A lysine in a surface loop is the landmark of this site on an amino acid-binding protein from Phycisphaerae, and the starting nanobody meets it with a salt bridge, hydrogen bonds and close packing. All structures and binding outcomes here come from computation, not measurement.

Target sequence: MKVDVSRVDVWVASIEDRPGGMAEKLDVLAQADVDLEFIIARRSSSSPGTAVVFVTPIKGARQARAARKVGFEKTKSLRAIRVATGNKPGYGAELTKKLGGAGINLRGFSGASISNRAVFYVGFDSNEDAGKAIRLLK

Starting nanobody, numbered sequentially along its chain: EVQLVESGGGLVQPGGSLRLSCTASGMPEGTYVYGWYRQAPGNQRELAATISEGGYTIYADSVKGRFTISRDKNTVYLQMNSLKPEDTAVYYCHLMRLESLVDIEAYWGQGTQVTVSS

Predicted starting complex, target first:
């Protein structure tokens, strides 16, 4: 079972917290042939009336231009990795045990599976921790 | 350590104009969204406008066409035209730092009073 581990650039935009607030942005991305693997949108209690959407991947200059047109910006420090693997019971626990055993605390952890594949997006406090995680998991 | 210093509030007649400014300092590295919120007496604080580092703007429906947000480096401006009595509020400078999958840091200024009355 092959594990594919890589850094990812995460793009972020703020949106109005109202019906349809995200749809316009996602439609523009789709028209530029963006094939998103990861989307998370969250309401912000510290910024009432505002929600935030994180997306990845955005590939190449054409997709980046489209993303910026609707308010996405790439985060300025790469603090996330993508871990893709076959869907195996307990891999999430194995992954987090390896990282914890190396003294790496996680800023965020997301995982999903479809059929026999699983994908995890893992956030870190620093670029150094992300790099260490990649070396451990390859 | 992040500081937001607002200025430009005051008393103005209906139909008049004001320009608010806010200078941000002490900001850690990151992608930021700058904005203005407002709070009228007895109401909840509500979004007026935001601007991203790339210049993308969002306006509340109640101010669209009358207010313009702009930014020059760490200073954000709100040009308020055709002011109405319902625009009377304390206006707060607001900053969001967006640098992880789920980490949202928000910062607020002290507020500046805008009063629209004849």
């Amino acid at each position: 079972m092959k594990v594919d581990v890589s850094r990812v650039d995460v793009w972020v935009a703020s949106i109005e917290d109202r019906p349809g607030g995200m749809a316009e942005k996602l439609d523009v991305l789709a028209q530029a042939d963006v094939d998103l693997e990861f989307i998370i949108a969250r309401r912000s209690s510290s910024s009432p009336g505002t929600a935030v959407v994180f997306v990845t991947p955005i590939k190449g200059a054409r997709q980046a231009r489209a993303a910026r047109k609707v308010g996405f910006e790439k985060t300025k420090s790469l603090r996330a990795i993508r871990v893709a693997t076959g869907n195996k019971p307990g891999y999430g626990a194995e992954l987090t045990k390896k990282l914890g055993g190396a003294g790496i605390n996680l800023r965020g952890f997301s995982g999903a599976s479809i059929s026999n594949r699983a994908v995890f997006y893992v956030g870190f406090d620093s670029n150094e921790d992300a790099g260490k995680a990649i070396r451990l998991l390859k | 350590e992040v500081q937001l210093v607002e200025s430009g509030g005051g008393l103005v007649q209906p139909g008049g104009s004001l320009r608010l400014s806010c200078t941000a300092s002490g900001m850690p590295e990151g992608t930021y969204v700058y904005g203005w919120y407002r709070q009228a007496p007895g109401n909840q604080r509500e979004l007026a406008a935001t601007i991203s580092e790339g210049g993308y703007t969002i306006y509340a429906d109640s101010v669209k066409g009358r207010f313009t947000i702009s930014r020059d480096k760490n200073t954000v401006y709100l040009q308020m035209n055709s002011l109405k009595p319902e625009d009377t509020a304390v206006y707060y400078c607001h900053l969001m730092r967006l640098e992880s999958l789920v980490d949202i840091e928000a910062y607020w200024g002290q507020g500046t009073q805008v009063t629209v009355s004849s």

That lysine is target K76. Each design mutates the binder and is compared with the reference, the best design so far.

How would you characterise the impact of S100→N, at a CDR3 serine that only grazes target F54 and R107? The bound state is predicted to be greatly stabilised, and this design becomes the reference. The asparagine grazes the same residues, while binder I104 gains packing on target F54. These contacts do not explain so large a gain.

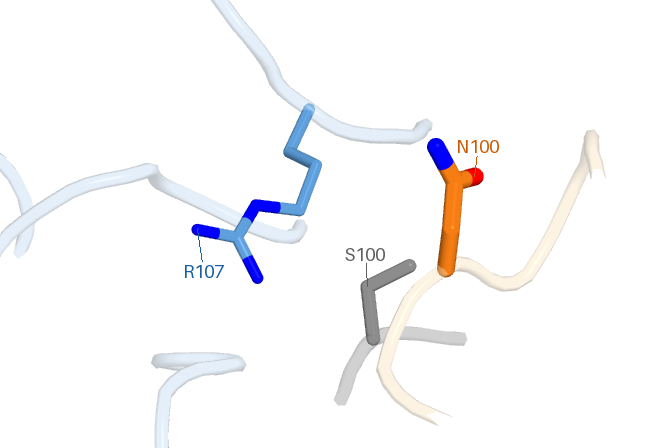
S100→N near target R107, with the old side chain gray, the new one orange and target residues blue. Throughout, dashed lines are the polar contacts of just the one model drawn; the text goes by what most predictions agree on, which may be fewer bonds.

Is E99→A expected to keep, gain or lose binding, given that this CDR3 glutamate packs on target T75, K76 and S77 and hydrogen-bonds to the backbone from K76 to L78? It is likely to lose binding, so the reference stays. Alanine only brushes S77. The carboxylate probably anchors CDR3 by accepting backbone hydrogen bonds, which a methyl group cannot do.

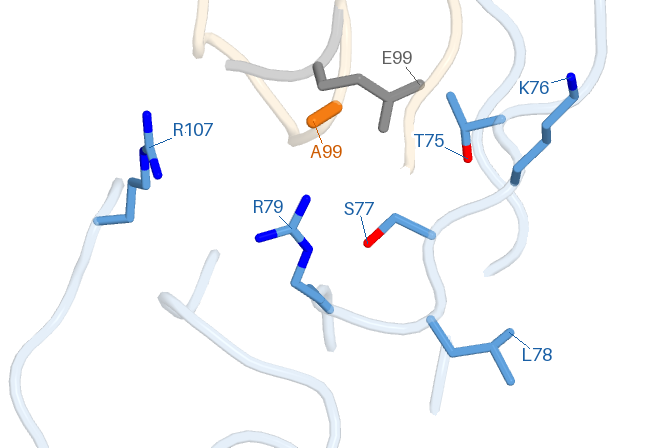
E99→A beside target T75, K76, S77 and L78.

In CDR1, T31 packs on target V12 and E73 and hydrogen-bonds to the K74 backbone. What is the predicted effect of T31→E? Negative, and strongly so, leaving the reference unchanged. The glutamate shifts to target T75 and K76, bonding to the latter's backbone. A negative charge probably sits poorly between nonpolar V12 and acidic E73.

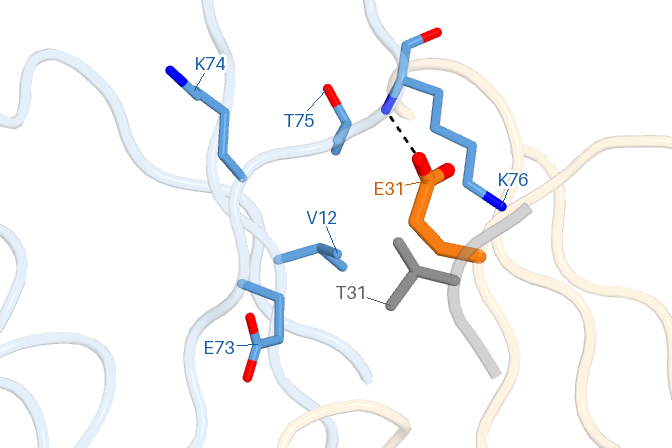
T31→E among target V12, E73, K74, T75 and K76.

What would you expect from T31→S together with I58→L, which replaces a CDR2 residue packed on target I15 and E16? They probably weaken binding, and neither is kept. Serine barely reaches the threonine's partners, and leucine retains only I15. Both thin the packing, so either could be responsible.

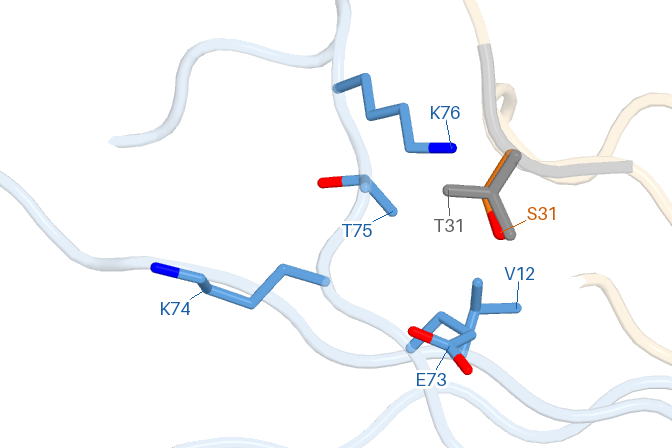
T31→S near target V12, E73 and K74.

Is M96→S, at a CDR3 methionine lying against target S47 and T50, a neutral change? No, it is predicted to be detrimental and is dropped. Serine hydrogen-bonds to S47 but leaves T50, and binder L98 loses target V52. The new bond apparently cannot replace the long nonpolar side chain.

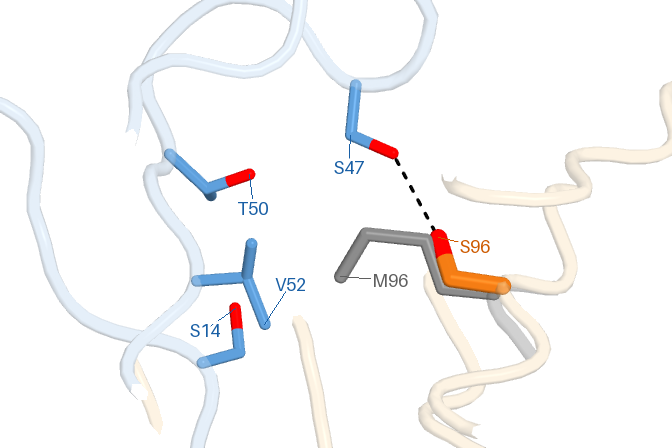
M96→S near target S47, T50 and V52.

How does I104→H affect the bound state, when this CDR3 isoleucine packs on target V52 and F54 and makes a backbone hydrogen bond to S46? The modelled complex is destabilised, so isoleucine stays. Histidine hydrogen-bonds to target S44, S46 and S47 but gives up F54, and binder L101 loses its backbone bond to target R42. The bulky polar ring may unsettle the surrounding loop.

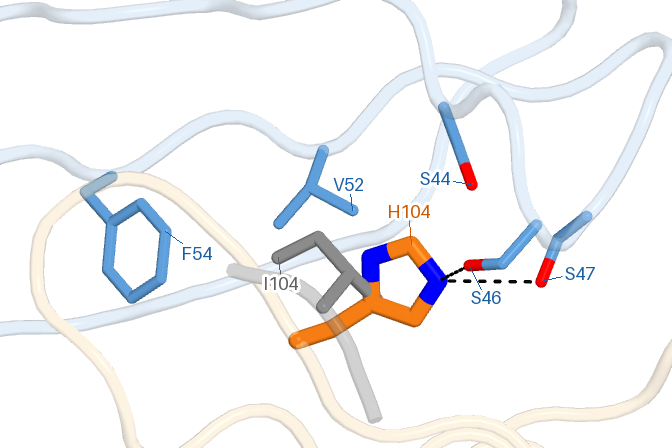
I104→H among target S44, S46, S47, V52 and F54.

Should T31→I keep, gain or lose binding, starting again from the threonine that touches target V12, E73 and K74? It is likely to keep it, and the reference stands. Isoleucine loses the hydrogen bond but packs on all three residues and on K76, which may compensate.

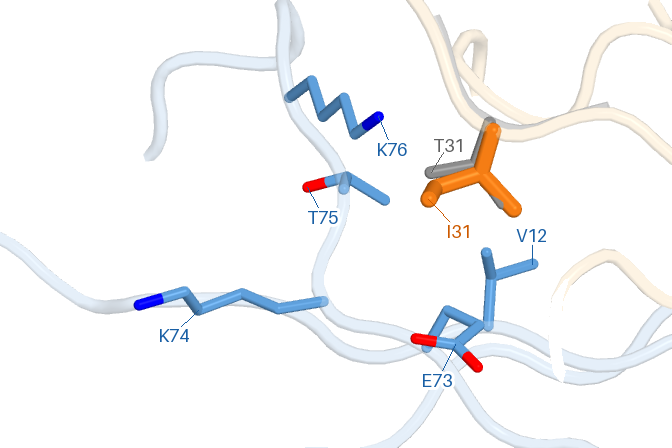
T31→I beside target V12, E73, K74 and K76.

In CDR3, L98 rests on target V12 and V52, and I104 on V52 and F54. What is the predicted effect of L98→F with I104→S? Neutral, and neither is adopted. Phenylalanine adds F54 to the leucine's contacts, while serine trades its packing for a hydrogen bond to target S44. The ring may cover what the serine vacates, though the two effects cannot be separated.

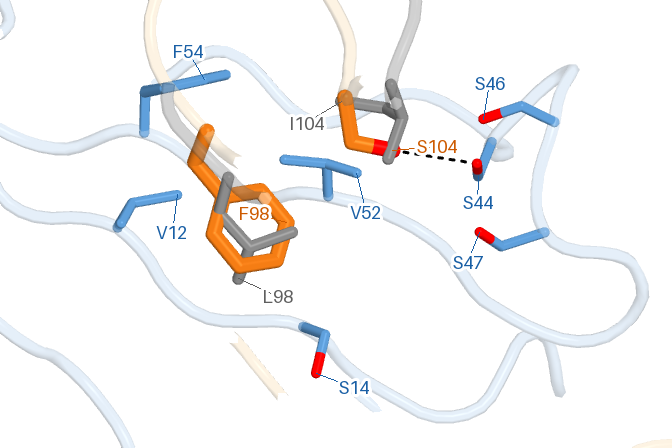
L98→F and I104→S around target V12, S44, V52 and F54.

What might Y56→F and E99→T do to binding strength, given that the CDR2 tyrosine packs on target V70 and G71 and the glutamate grips the backbone around K76? They probably weaken it, so the reference holds. Phenylalanine keeps its packing and adds target K69, but threonine makes no lasting contact. The earlier alanine result makes the lost glutamate the likelier cause.

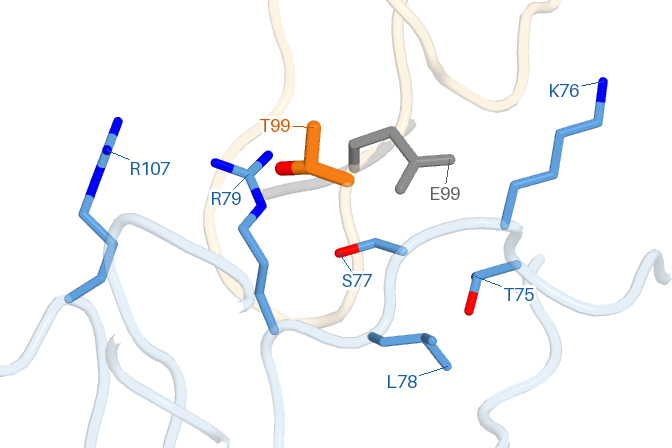
E99→T beside target T75, K76, S77 and L78.

Is L101→I neutral, at a CDR3 leucine that packs on target F54 and L78 and bonds through its backbone to R42? No, it is predicted to be beneficial, and it enters the reference. Isoleucine keeps those contacts and also reaches target F38 and I40. Its different branching seems to fit this hydrophobic pocket more closely.

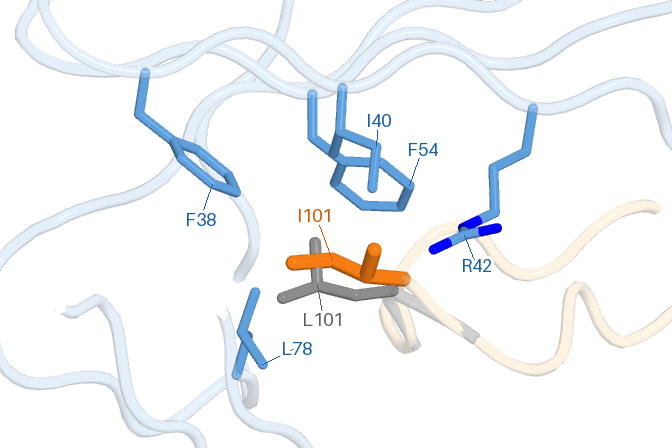
L101→I among target F38, I40, R42, F54 and L78.

T31 now touches target E73 and K74, while I101 meets F38, I40, F54 and L78. How would you characterise T31→Y combined with I101→W? The bound state is predicted to be stabilised, and both are carried forward. Tyrosine packs on target V12, E73 and K76. Tryptophan keeps the pocket contacts and extends to target G108, Y121, V122 and G123. Filling the pocket more fully is a plausible reason, although the tyrosine may contribute too.

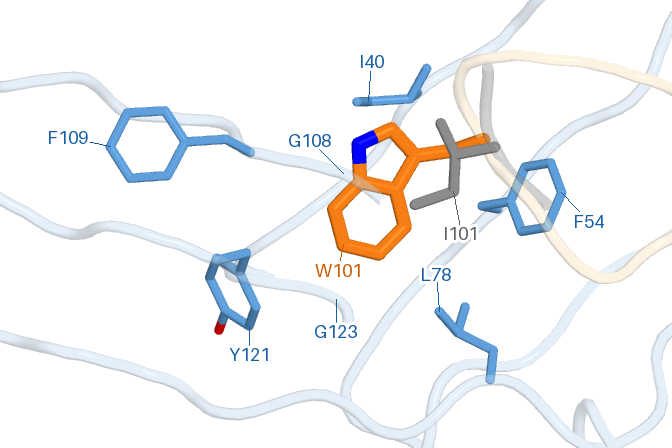
I101→W among target I40, F54, L78, G108, Y121 and G123.

Is binding expected to be kept, gained or lost with G30→D, at a CDR1 glycine skimming target K76, plus L98→I, at the leucine on target V12 and V52? It is likely to be lost in part, and both are discarded. Aspartate only brushes target S77 and R79, while isoleucine adds F54. Binder E29 and Y31 both lose their packing on K76, so CDR1 may be rearranged, but neither mutation can be singled out.

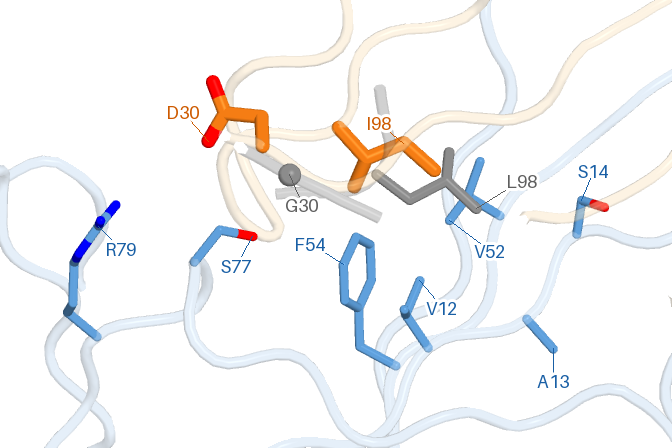
G30→D and L98→I near target V12, V52, F54, S77 and R79.

What is the predicted effect of W101→L, replacing the ring that spans the target pocket from F38 to Y121? Sharply negative, so tryptophan stays. Leucine packs only on target F54, L78 and G108, and the backbone bonds from binder positions 101 and 102 to target R42 disappear. With Y31 still present, this supports the inference that filling the pocket matters in its own right.

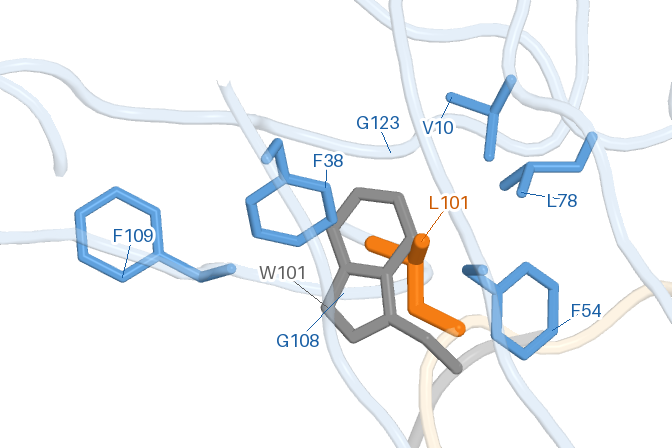
W101→L among target F38, F54, L78, G108 and G123.

What would you expect E29→N to do to binding, given that this CDR1 glutamate lies against target K76 and S77? Probably nothing, and the reference is retained. Asparagine only grazes the pair. The glutamate forms no salt bridge with K76, which may be why its charge is dispensable.

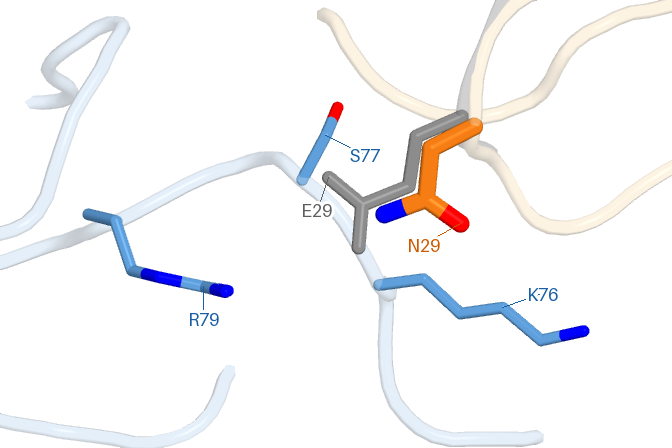
E29→N near target K76, S77 and R79.

Is Y56→F neutral on its own, now that the tyrosine hydrogen-bonds to target K25 and packs on K69, V70 and G71? Yes, it is predicted to be, and the reference keeps tyrosine. Phenylalanine loses K25 and K69 but still covers V70 and G71, suggesting that the hydroxyl adds little.

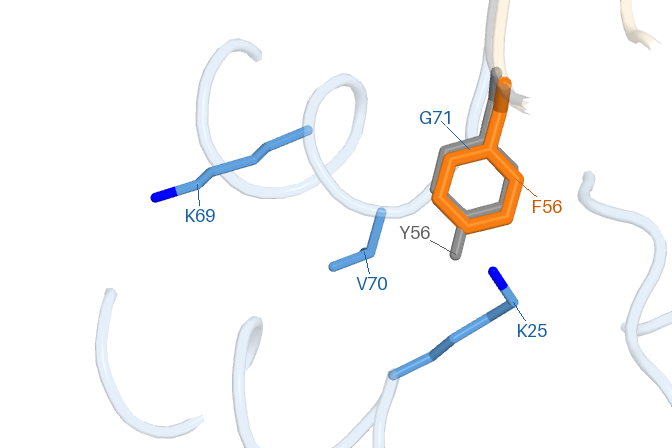
Y56→F beside target K25, K69, V70 and G71.

The best design overall carries T31→Y, S100→N and L101→W. It is predicted to bind far better than the starting nanobody, with a confidently modelled interface.

Final sequence: EVQLVESGGGLVQPGGSLRLSCTASGMPEGYYVYGWYRQAPGNQRELAATISEGGYTIYADSVKGRFTISRDKNTVYLQMNSLKPEDTAVYYCHLMRLENWVDIEAYWGQGTQVTVSS

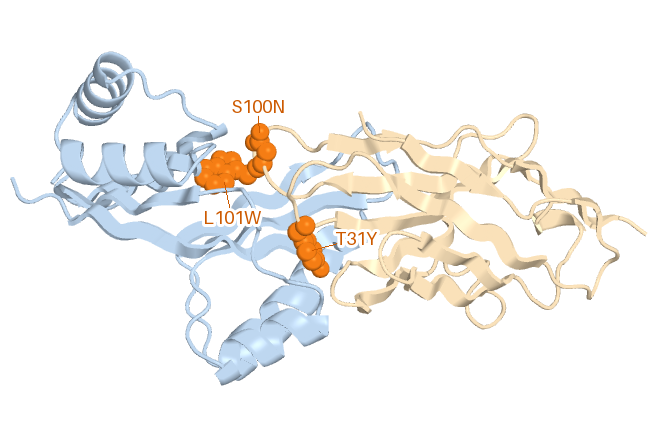
The final complex, with the target pale blue, the binder pale orange and side chains that differ from the start as orange spheres.

What, then, does this target want from a binder? The predictions favor two anchors in CDR3: a large hydrophobic side chain at 101, with tryptophan the best tried, filling the pocket lined by target F38, I40, F54, L78 and Y121, and a glutamate at 99 to hydrogen-bond with the backbone from target K76 to L78. Between them they favor asparagine over serine at 100, for reasons the contacts leave unclear.

Around these anchors, the favored design has methionine at 96 against target S47, nonpolar residues at 98 and 104 over target V52, and an uncharged side chain at 31 large enough to pack near target V12 and E73. Position 56 accepts either tyrosine or phenylalanine, and 29 does not appear to need its charge. The predictions argue against glutamate at 31, shortening 99, shrinking 101, and trading packing for hydrogen bonds with serine at 96 or histidine at 104.